A nanobody against a helical face of GrpE

How does a small protein hold on to a surface where charged and greasy side chains lie side by side? That was the problem posed by this largely helical site on GrpE from the Patescibacteria group. Its acidic and basic groups must find partners when they lose their water, while its leucines, alanines and glycines offer nonpolar surface to cover. All structures here were computed, and changes in binding were judged from those models, with no laboratory measurement.

The target sequence was: MDDHQQDEEQPTEDDVRSEAEGGEMTSTVEQNLDYKDSYLRAVADYDNLKKEIVRLRGEYARYAAVEVVREFLPVYDNLKKALEHAPASDGCTKWTEGIGLIADQCGKVLAAAGVQAVDEVGMPFDPTVHEALMREKRDGAVTDTVVKVVEPGYRLHDRVLRPAKVIVAE

The starting nanobody sequence was: QVQLVESGGGLVQAGGSLRLSCAASGIDFTLSYMAWYRQDPGKQRALVARIFEFGITQYDDSVKGRFTISRDNAKNTVHLQMNSLKPEDTAVYYCNAYDNDRSEEYWGQGTQVTVSS

Predicted structure:
């Protein structure tokens, strides 16, 4: 009837061959305290990992569309260029208005996704969001400010998708 | 009650500039399409320029490169900067708003622009 325990040979670094008796009992208590400390540390590490996973998932959600949006920007550029050349004759007025609305809706979708245009003049040149095509003297302009935006840039939250192509005051 | 109030018209010499303004009230300006039309006596109003909710613009061919439409959503105003004016630009200019949600169109009273030779 004994053998519920017959053989505990290797397993637990031995500790629990369980010889009863003061010194061994004291040693078993010290091992249990060591395991408790290790357990509490593991729980803390697990909690920290859980917090980090939640943070990382939020970041992935904010940036999940980066490559799709980046590849869409040339399509949006070409739509806007096509609208600039659209006929404004009487026979095409409603059609041209409809295309303008579609282009505006594309801008709305981009804005709702967090995409912001980099297209202001008068700002200091910033190489993180601007690409200077040339420098040009402008009457009244402060040196190193953007005087013209040749192609708009875009960013998604704080990530630059494409720099704006600008002309900078000399 | 929707009101569109134009200002900035007047008499100017050919080659000169004017800036028209339209103050809007009684509409949700940020959700409205804004435009400028012009009309000669006896003719129908013709689109000059339009600016959509998110900044896409359209221009009549005769004014491209000379006129610029813009909007200031903080002040509920739309502007038409008119440069290199020609005598054929002489007309009454009307502010127009289109409320996309209600499918309703609103007009201002108009402002006269006269360009002399």
């Amino acid at each position: 009837m004994d053998d519920h325990q017959q053989d505990e040979e290797q397993p637990t670094e031995d500790d629990v061959r369980s010889e009863a008796e003061g010194g061994e009992m004291t040693s078993t208590v010290e091992q249990n305290l060591d395991y408790k400390d290790s357990y509490l540390r593991a729980v803390a590490d697990y909690d920290n990992l859980k917090k980090e996973i939640v943070r990382l998932r939020g970041e992935y959600a904010r940036y999940a569309a980066v490559e799709v949006v980046r590849e869409f920007l040339p399509v949006y550029d070409n739509l806007k260029k096509a609208l600039e050349h659209a006929p404004a004759s009487d026979g095409c007025t409603k059609w041209t208005e409809g295309i303008g609305l579609i282009a505006d809706q594309c801008g709305k979708v981009l804005a709702a996704a967090g995409v912001q245009a980099v297209d202001e003049v008068g700002m200091p040149f910033d190489p993180t969001v601007h690409e200077a095509l040339m420098r040009e003297k402008r009457d009244g302009a402060v040196t190193d400010t953007v005087v013209k935006v040749v192609e708009p840039g875009y960013r998604l939250h704080d990530r630059v998708l494409r720099p704006a192509k600008v002309i900078v005051a000399e | 009650q929707v009101q569109l109030v134009e200002s900035g018209g007047g008499l100017v010499q050919a080659g000169g500039s004017l800036r028209l303004s339209c103050a809007a009230s009684g509409i949700d300006f940020t959700l409205s399409y804004m435009a400028w039309y012009r009309q000669d006596p006896g003719k129908q109003r013709a689109l000059v320029a339009r600016i959509f909710e998110f900044g896409i613009t359209q221009y009549d061919d005769s004014v491209k490169g000379r006129f610029t439409i813009s909007r200031d959503n903080a002040k509920n105003t739309v502007h038409l900067q008119m440069n290199s004016l020609k005598p054929e630009d002489t007309a009454v200019y009307y502010c127009n708003a289109y409320d996309n949600d209600r499918s309703e169109e609103y007009w201002g009273q108009g402002t006269q622009v006269t360009v002399s030779s």

Residues are numbered sequentially along each chain, without an antibody numbering scheme. At the start, the nanobody's second binding loop, CDR2, made most of the contacts. Its Phe52 lay against the target's Gly100, Leu101 and Asp104, and the backbone of residues 53 to 56 hydrogen-bonded to that same aspartate. Each step made substitutions in the best nanobody so far, called the template.

The first step introduced Asn100Glu and Glu105Arg, both in CDR3. Relative to the template, they made the nanobody a better predicted binder. Neither original residue had held a steady contact. Arg105 now formed a salt bridge with the target's Glu97, while Glu100 only grazed the target's Leu101. The nanobody's Tyr33 also gained packing and a hydrogen bond with Glu97. Turning an acid into a base near a target carboxylate plausibly helped, although the substitutions were not tested separately. Both were carried forward.

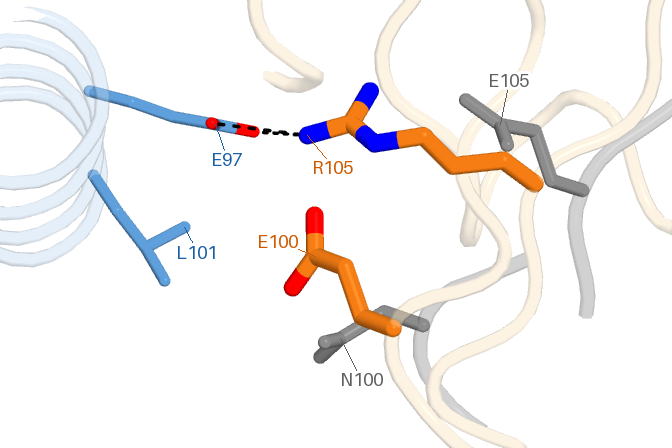
Asn100Glu and Glu105Arg are shown near Glu97 and Leu101, with old side chains in gray, new ones in orange and target residues in blue. The close-ups each come from a single predicted structure, whose polar contacts are dashed; the discussion ignores those that don't recur across predictions.

With Phe52Tyr and Phe54Leu, both in CDR2, predicted binding came out far weaker than for the template. Phe52 had rested on the target's Glu97, Gly100, Leu101 and Asp104, and Phe54 on its Asp104, Gly107, Lys108 and Ala111. The variant had no reliable placement, so the contacts could not show whether the added hydroxyl, the lost ring or their combination was responsible.

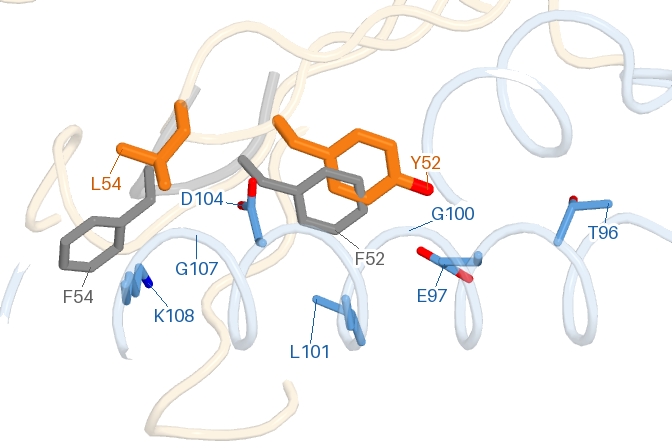
Phe52Tyr and Phe54Leu are shown with target residues including Glu97, Leu101, Asp104 and Lys108.

When Phe54Arg and Ile56Leu were introduced, the computed verdict was severe impairment. Ile56, also in CDR2, had packed against the target's Lys80, Ala103 and Asp104, and no dependable complex emerged to show where leucine would sit. Arginine would have brought positive charge close to the target's Lys108, a possible source of repulsion, but the altered branching at 56 could also have mattered.

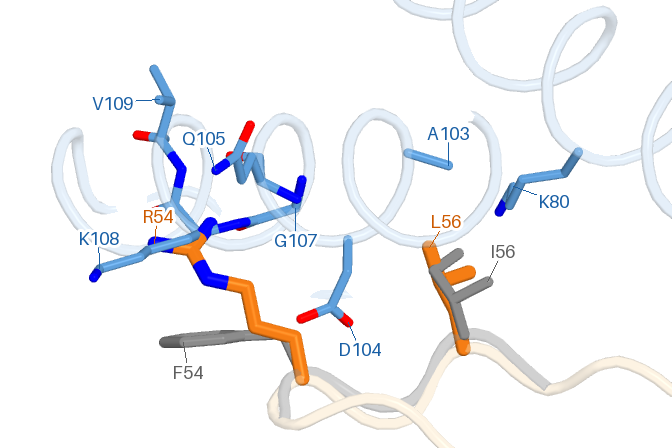
Phe54Arg and Ile56Leu are laid onto the earlier design's pose, near the target's Lys80, Ala103, Asp104 and Lys108.

The nanobody with Phe54Lys alone was predicted to underperform the template by a wide margin, and it found no convincing position on the target. Lysine might have seemed a natural partner for the target's Asp104. However, the phenyl ring had also covered Gly107, Lys108 and Ala111 on that helix, and a charged amine probably suited this partly nonpolar, partly positive patch poorly.

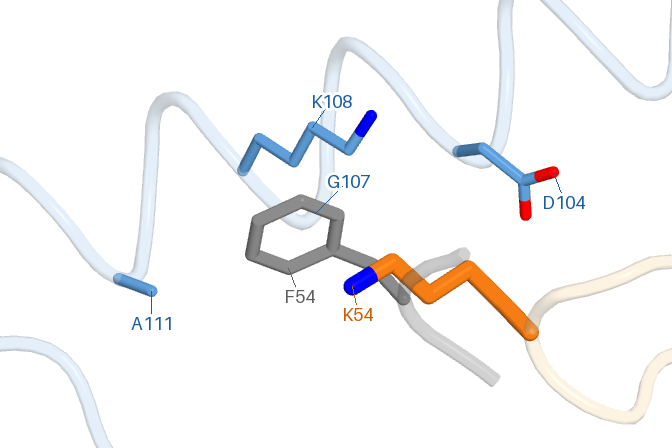
Phe54Lys is shown beside the target's Asp104, Gly107, Lys108 and Ala111.

Given Phe54Gly, the variant was expected to roughly equal the template in binding. Glycine gave up all the ring's packing, and the neighboring Glu53 lost its backbone hydrogen bond to the target's Asp104, yet residue 54 kept its own. The ring therefore seemed dispensable, and having no side chain here was better tolerated than having lysine. The template kept Phe54.

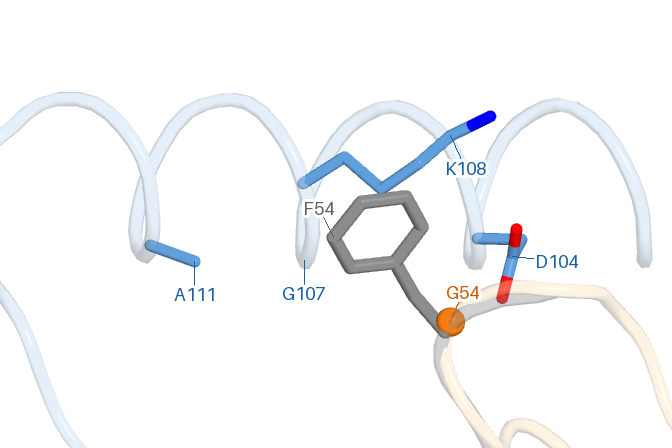
Phe54Gly is shown with the target's Asp104, Gly107, Lys108 and Ala111.

Relative to the template, the CDR2 substitutions Phe52Trp and Gln58Asn made the nanobody a far better predicted binder, and its pose shifted. Trp52 gave up phenylalanine's contact with the target's Asp104 but reached Leu83, still covered Glu97, Gly100 and Leu101, and hydrogen-bonded to the backbone of Glu97. An indole offers both a broad face and an NH donor, which suits the exposed helix surface around a glycine. Gln58 had bonded to the backbone of the target's Thr96, whereas the shorter Asn58 bonded to that of Leu83, Glu84 and Ala86, where a helix runs into a loop.

Elsewhere, the nanobody's Leu47 met the target's Ala88, and Arg50 left Glu97 to pack on Thr96 and bond to the backbone of Thr93. Tyr33 lost its hydrogen bond to Glu97 and its contact with Leu101. The credit belonged to the pair of substitutions, and both entered the template.

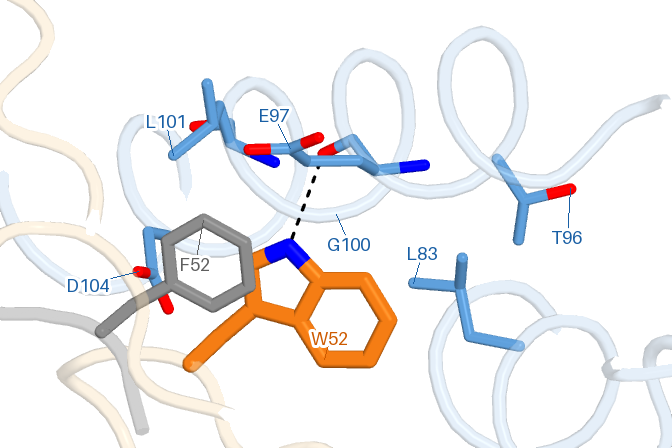
Phe52Trp is shown among the target's Leu83, Thr96, Glu97, Gly100, Leu101 and Asp104.

With Tyr33Pro in CDR1 and Glu100Gln in CDR3, modelled binding came out weaker than for the template. Tyr33 had packed on the target's Glu97, but proline touched Leu101 instead, and the nanobody's Trp52 lost its own contact with that leucine. Gln100 lay against Leu101 just as Glu100 had. Losing the aromatic ring may have disturbed the packing around the tryptophan, though the lost charge at 100 could not be excluded.

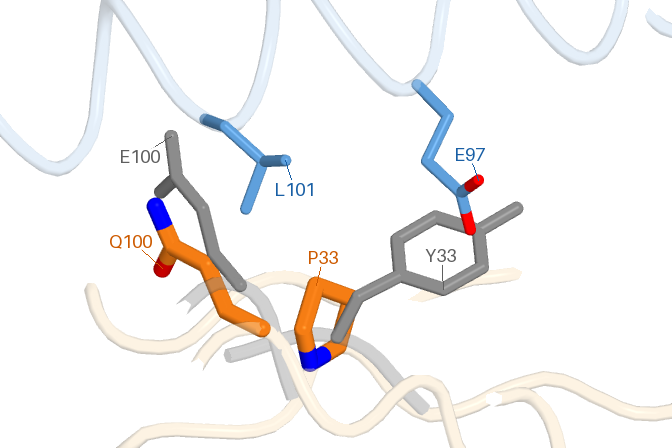
Tyr33Pro and Glu100Gln are shown near the target's Glu97 and Leu101.

When Phe54Trp and Arg105Lys were introduced, the predicted verdict was heavy impairment, with no trustworthy pose. Both looked conservative, but tryptophan needs more room than the phenylalanine that lay on the target's Asp104, Gly107 and Lys108. Lysine keeps the charge that paired Arg105 with the target's Glu97, yet is shorter and lacks arginine's forked hydrogen-bonding head. Either difference could have been costly.

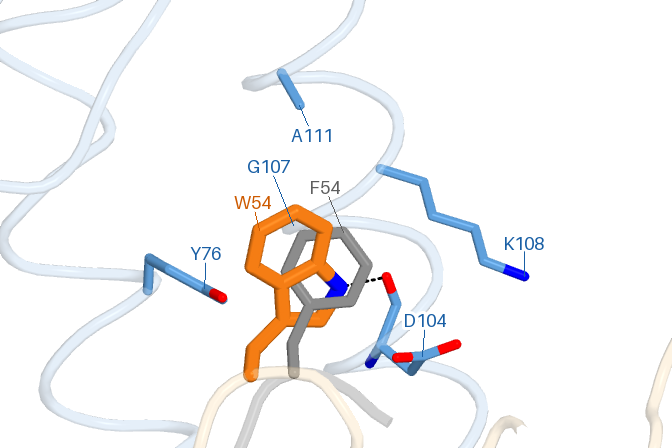
Phe54Trp is shown with the target's Tyr76, Asp104, Gly107, Lys108 and Ala111.

The nanobody with Trp52Tyr was predicted to underperform the template. Tyrosine kept a hydrogen bond to the backbone of the target's Glu97 and packed on Gly100, Leu101 and Asp104, but no longer reached Leu83. The nanobody's Arg50 slipped back from Thr93 and Thr96 to Glu97, and Asn58 lost its bond to Glu84. This single substitution showed that tryptophan itself mattered, probably because its larger ring spanned both helices and supported the neighboring contacts.

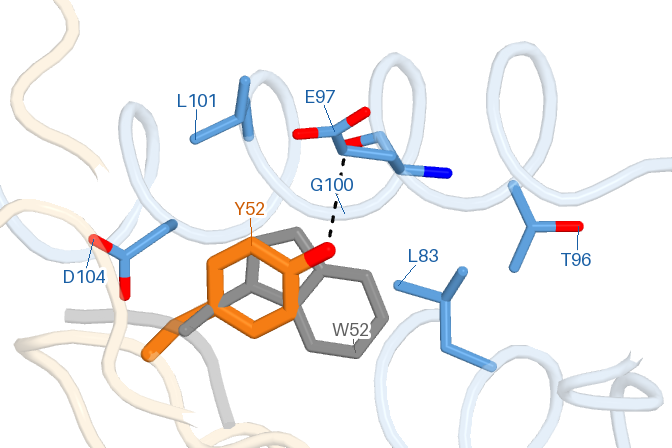
Trp52Tyr is shown among the target's Leu83, Thr96, Glu97, Gly100, Leu101 and Asp104.

Given Ser32Ile in CDR1 and Phe54Asn, the variant was expected to fall far short of the template in binding. Ile32 packed on the target's Leu101 and Asp104, which serine had only brushed. Asn54, however, lost the packing and backbone bond of phenylalanine and merely skimmed the target's Lys80. The nanobody's Arg50 and Trp52 also lost their bonds to the target backbone, and its Glu100 came near the like-charged Asp104. The added packing apparently could not offset these wider disturbances.

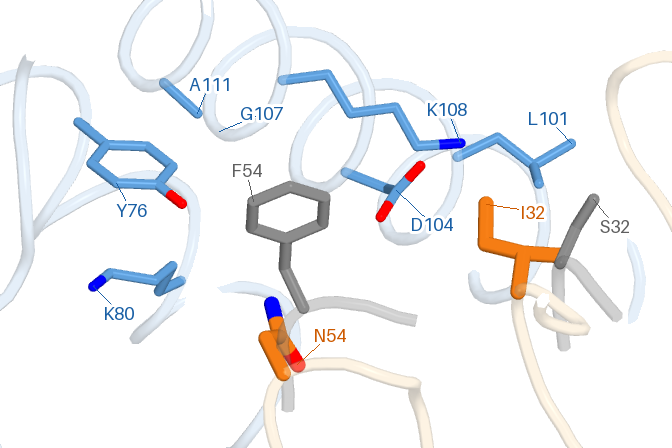
Ser32Ile and Phe54Asn are shown with target residues including Lys80, Leu101, Asp104 and Lys108.

Relative to the template, Ile56Ala and Arg105Leu made the nanobody a much poorer predicted binder, and it could not be placed with confidence. Ile56 had by now settled against the target's Lys80 and Leu83, which a lone methyl group would struggle to cover. Leucine at 105 could not form the salt bridge with the target's Glu97. Two interactions were at stake together, so their separate worth remained unknown.

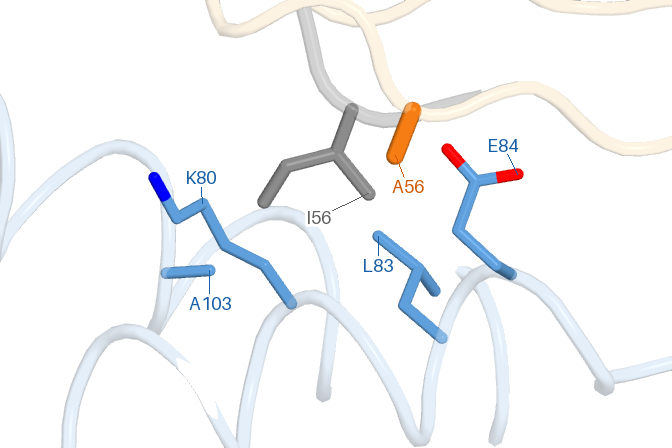
Ile56Ala is shown near the target's Lys80, Leu83, Glu84 and Ala103.

With Trp52Asn and Asn58Val, computed binding came out far weaker than for the template, and no reliable complex formed. Asparagine offered little of the surface that tryptophan had spread from the target's Leu83 to Leu101. Valine had no amide to replace the bonds from Asn58 to the backbone of the target's Leu83, Glu84 and Ala86. The pair probably removed both the central packing and a polar anchor.

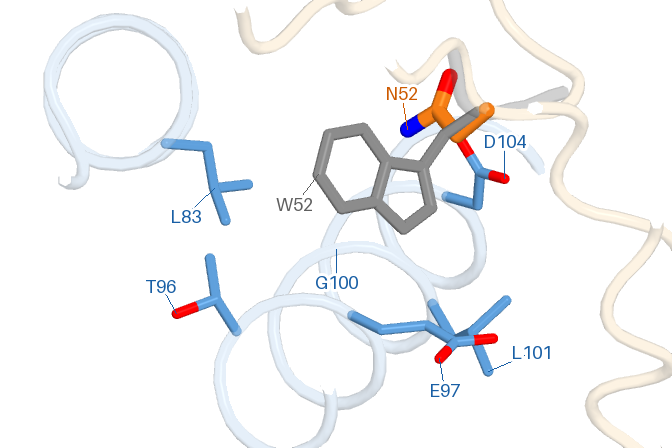
Trp52Asn is laid onto the earlier design's pose, near the target's Leu83, Glu97, Gly100 and Leu101.

When Arg50His and Phe54Asn were introduced in CDR2, the modelled verdict was again severe impairment, without a credible pose. Histidine was perhaps too short to reproduce arginine's packing on the target's Thr96 and bond to the Thr93 backbone. Asparagine at 54 had now appeared in two poor variants, which cast suspicion on it, but it had never been tried alone.

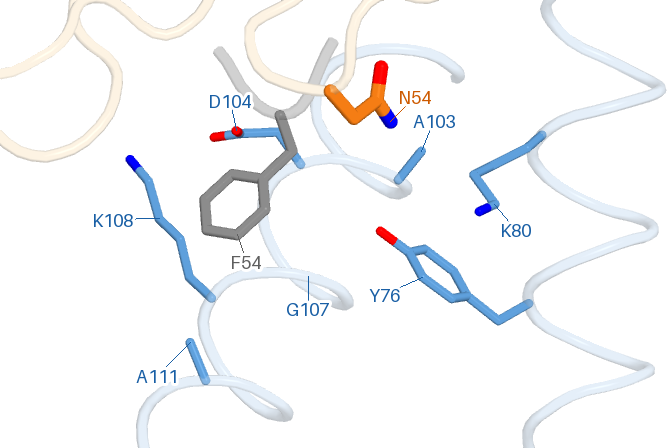
Phe54Asn is shown with target residues including Lys80, Asp104, Gly107 and Lys108.

The nanobody with Phe54Leu alone was predicted to outbind the template. Leucine kept the backbone bond to the target's Asp104 and the packing on Asp104 and Gly107, while giving up contact with Lys108. The nanobody's Trp52 also gained contact with the target's Thr96. A compact nonpolar side chain may have let the loop sit more comfortably. The same substitution had fared badly beside Tyr52 on an earlier template, a reminder that a poor pair does not condemn each member. Leu54 was carried forward.

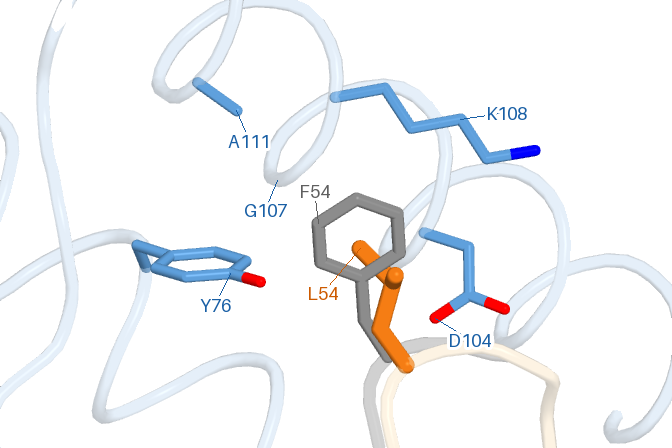
Phe54Leu is shown with the target's Tyr76, Asp104, Gly107, Lys108 and Ala111.

Given Glu53Ser in CDR2 and Glu100Gln, the variant was expected to fall short of the template in binding. Glu53 had sat near the like-charged Asp104 of the target, but had also formed a salt bridge with Lys108. Serine kept the backbone bond to Asp104 and added another hydrogen bond to it, at the price of that bridge. Gln100 still packed on the target's Leu101. The bridge may have outweighed the repulsion, although Glu100Gln, present in both this and an earlier weaker variant, could have contributed.

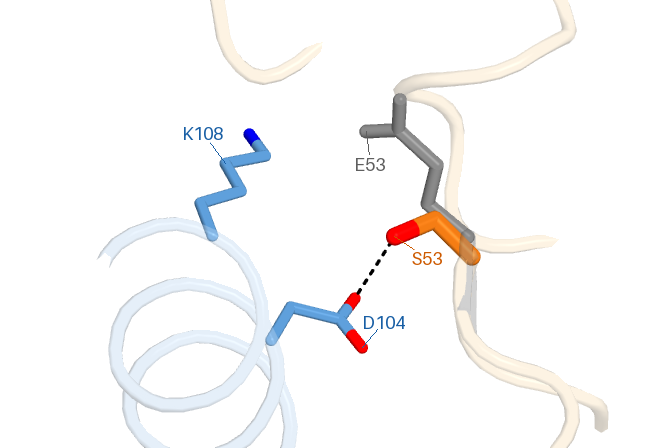
Glu53Ser is shown beside the target's Asp104 and Lys108.

Relative to the template, Tyr33Gln made the nanobody a far poorer predicted binder, with no dependable placement. Tyr33 had simply packed on the target's Glu97, and so modest a contact did not explain so large a loss. The ring may also have braced nearby nanobody side chains in a way that flexible glutamine could not.

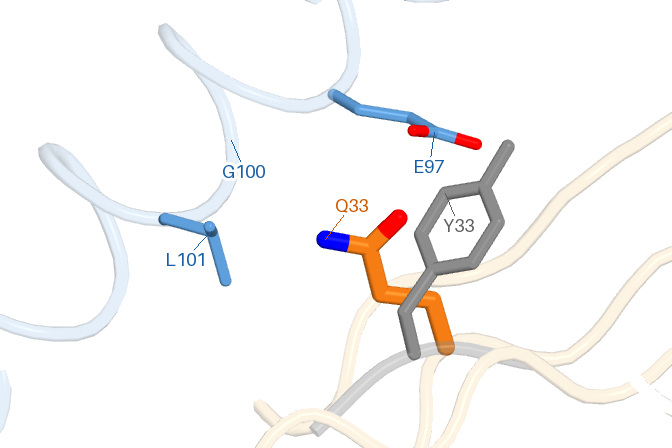
Tyr33Gln is shown near the target's Glu97, Gly100 and Leu101.

With Tyr59His in CDR2 and Tyr98Ser in CDR3, predicted binding came out about equal to that of the template. Histidine, like tyrosine, scarcely touched the target's Ala88, though the nanobody's Asp60 now packed against it. Ser98 exchanged tyrosine's packing on the target's Leu101 for a hydrogen bond to Glu97. Gains and losses may have balanced, and neither substitution was kept.

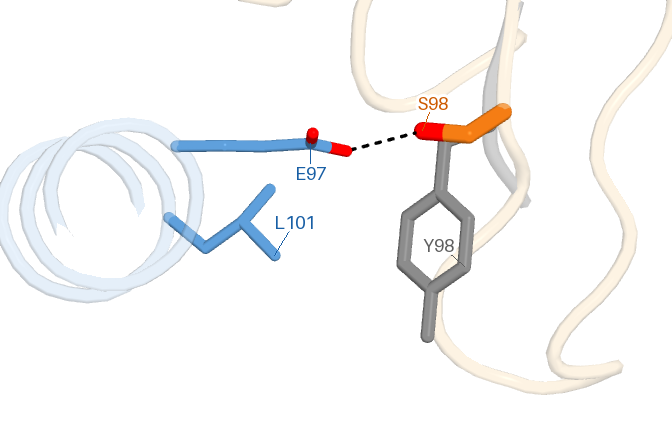
Tyr98Ser is shown near the target's Glu97 and Leu101.

The best design overall carried Phe52Trp, Phe54Leu, Gln58Asn, Asn100Glu and Glu105Arg. It had a confidently modelled interface and was predicted to bind far better than the starting nanobody.

Its sequence was: QVQLVESGGGLVQAGGSLRLSCAASGIDFTLSYMAWYRQDPGKQRALVARIWELGITNYDDSVKGRFTISRDNAKNTVHLQMNSLKPEDTAVYYCNAYDEDRSERYWGQGTQVTVSS

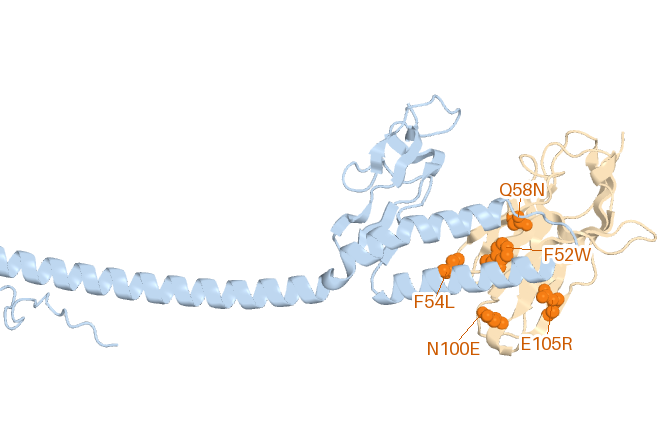
The final complex is shown with the target in pale blue, the nanobody in pale orange and the side chains that differ from the start as orange spheres.

Taken together, the predictions favored an interface carried mainly by CDR2. They favored tryptophan at nanobody position 52, spanning the target's Leu83, Gly100 and Leu101 and bonding to the Glu97 backbone. At 54 they favored a compact nonpolar leucine that preserved the backbone bond to the target's Asp104, and at 33 the aromatic tyrosine against Glu97. On evidence from paired substitutions only, they also favored Asn58 and Arg50 for bonding to the target backbone, Ile56 for covering its Lys80 and Leu83, and the charges of Arg105 and Glu53 opposite its Glu97 and Lys108. Nanobody positions 59 and 98 appeared more forgiving.

The clearest things to avoid were lysine at 54, glutamine at 33 and a smaller ring at 52. Arginine, asparagine or tryptophan at 54, and glutamine at 100, were suspect but never isolated. Above all, the models favored side chains that covered the nonpolar patches while leaving the surrounding backbone hydrogen bonds and charge pairs intact.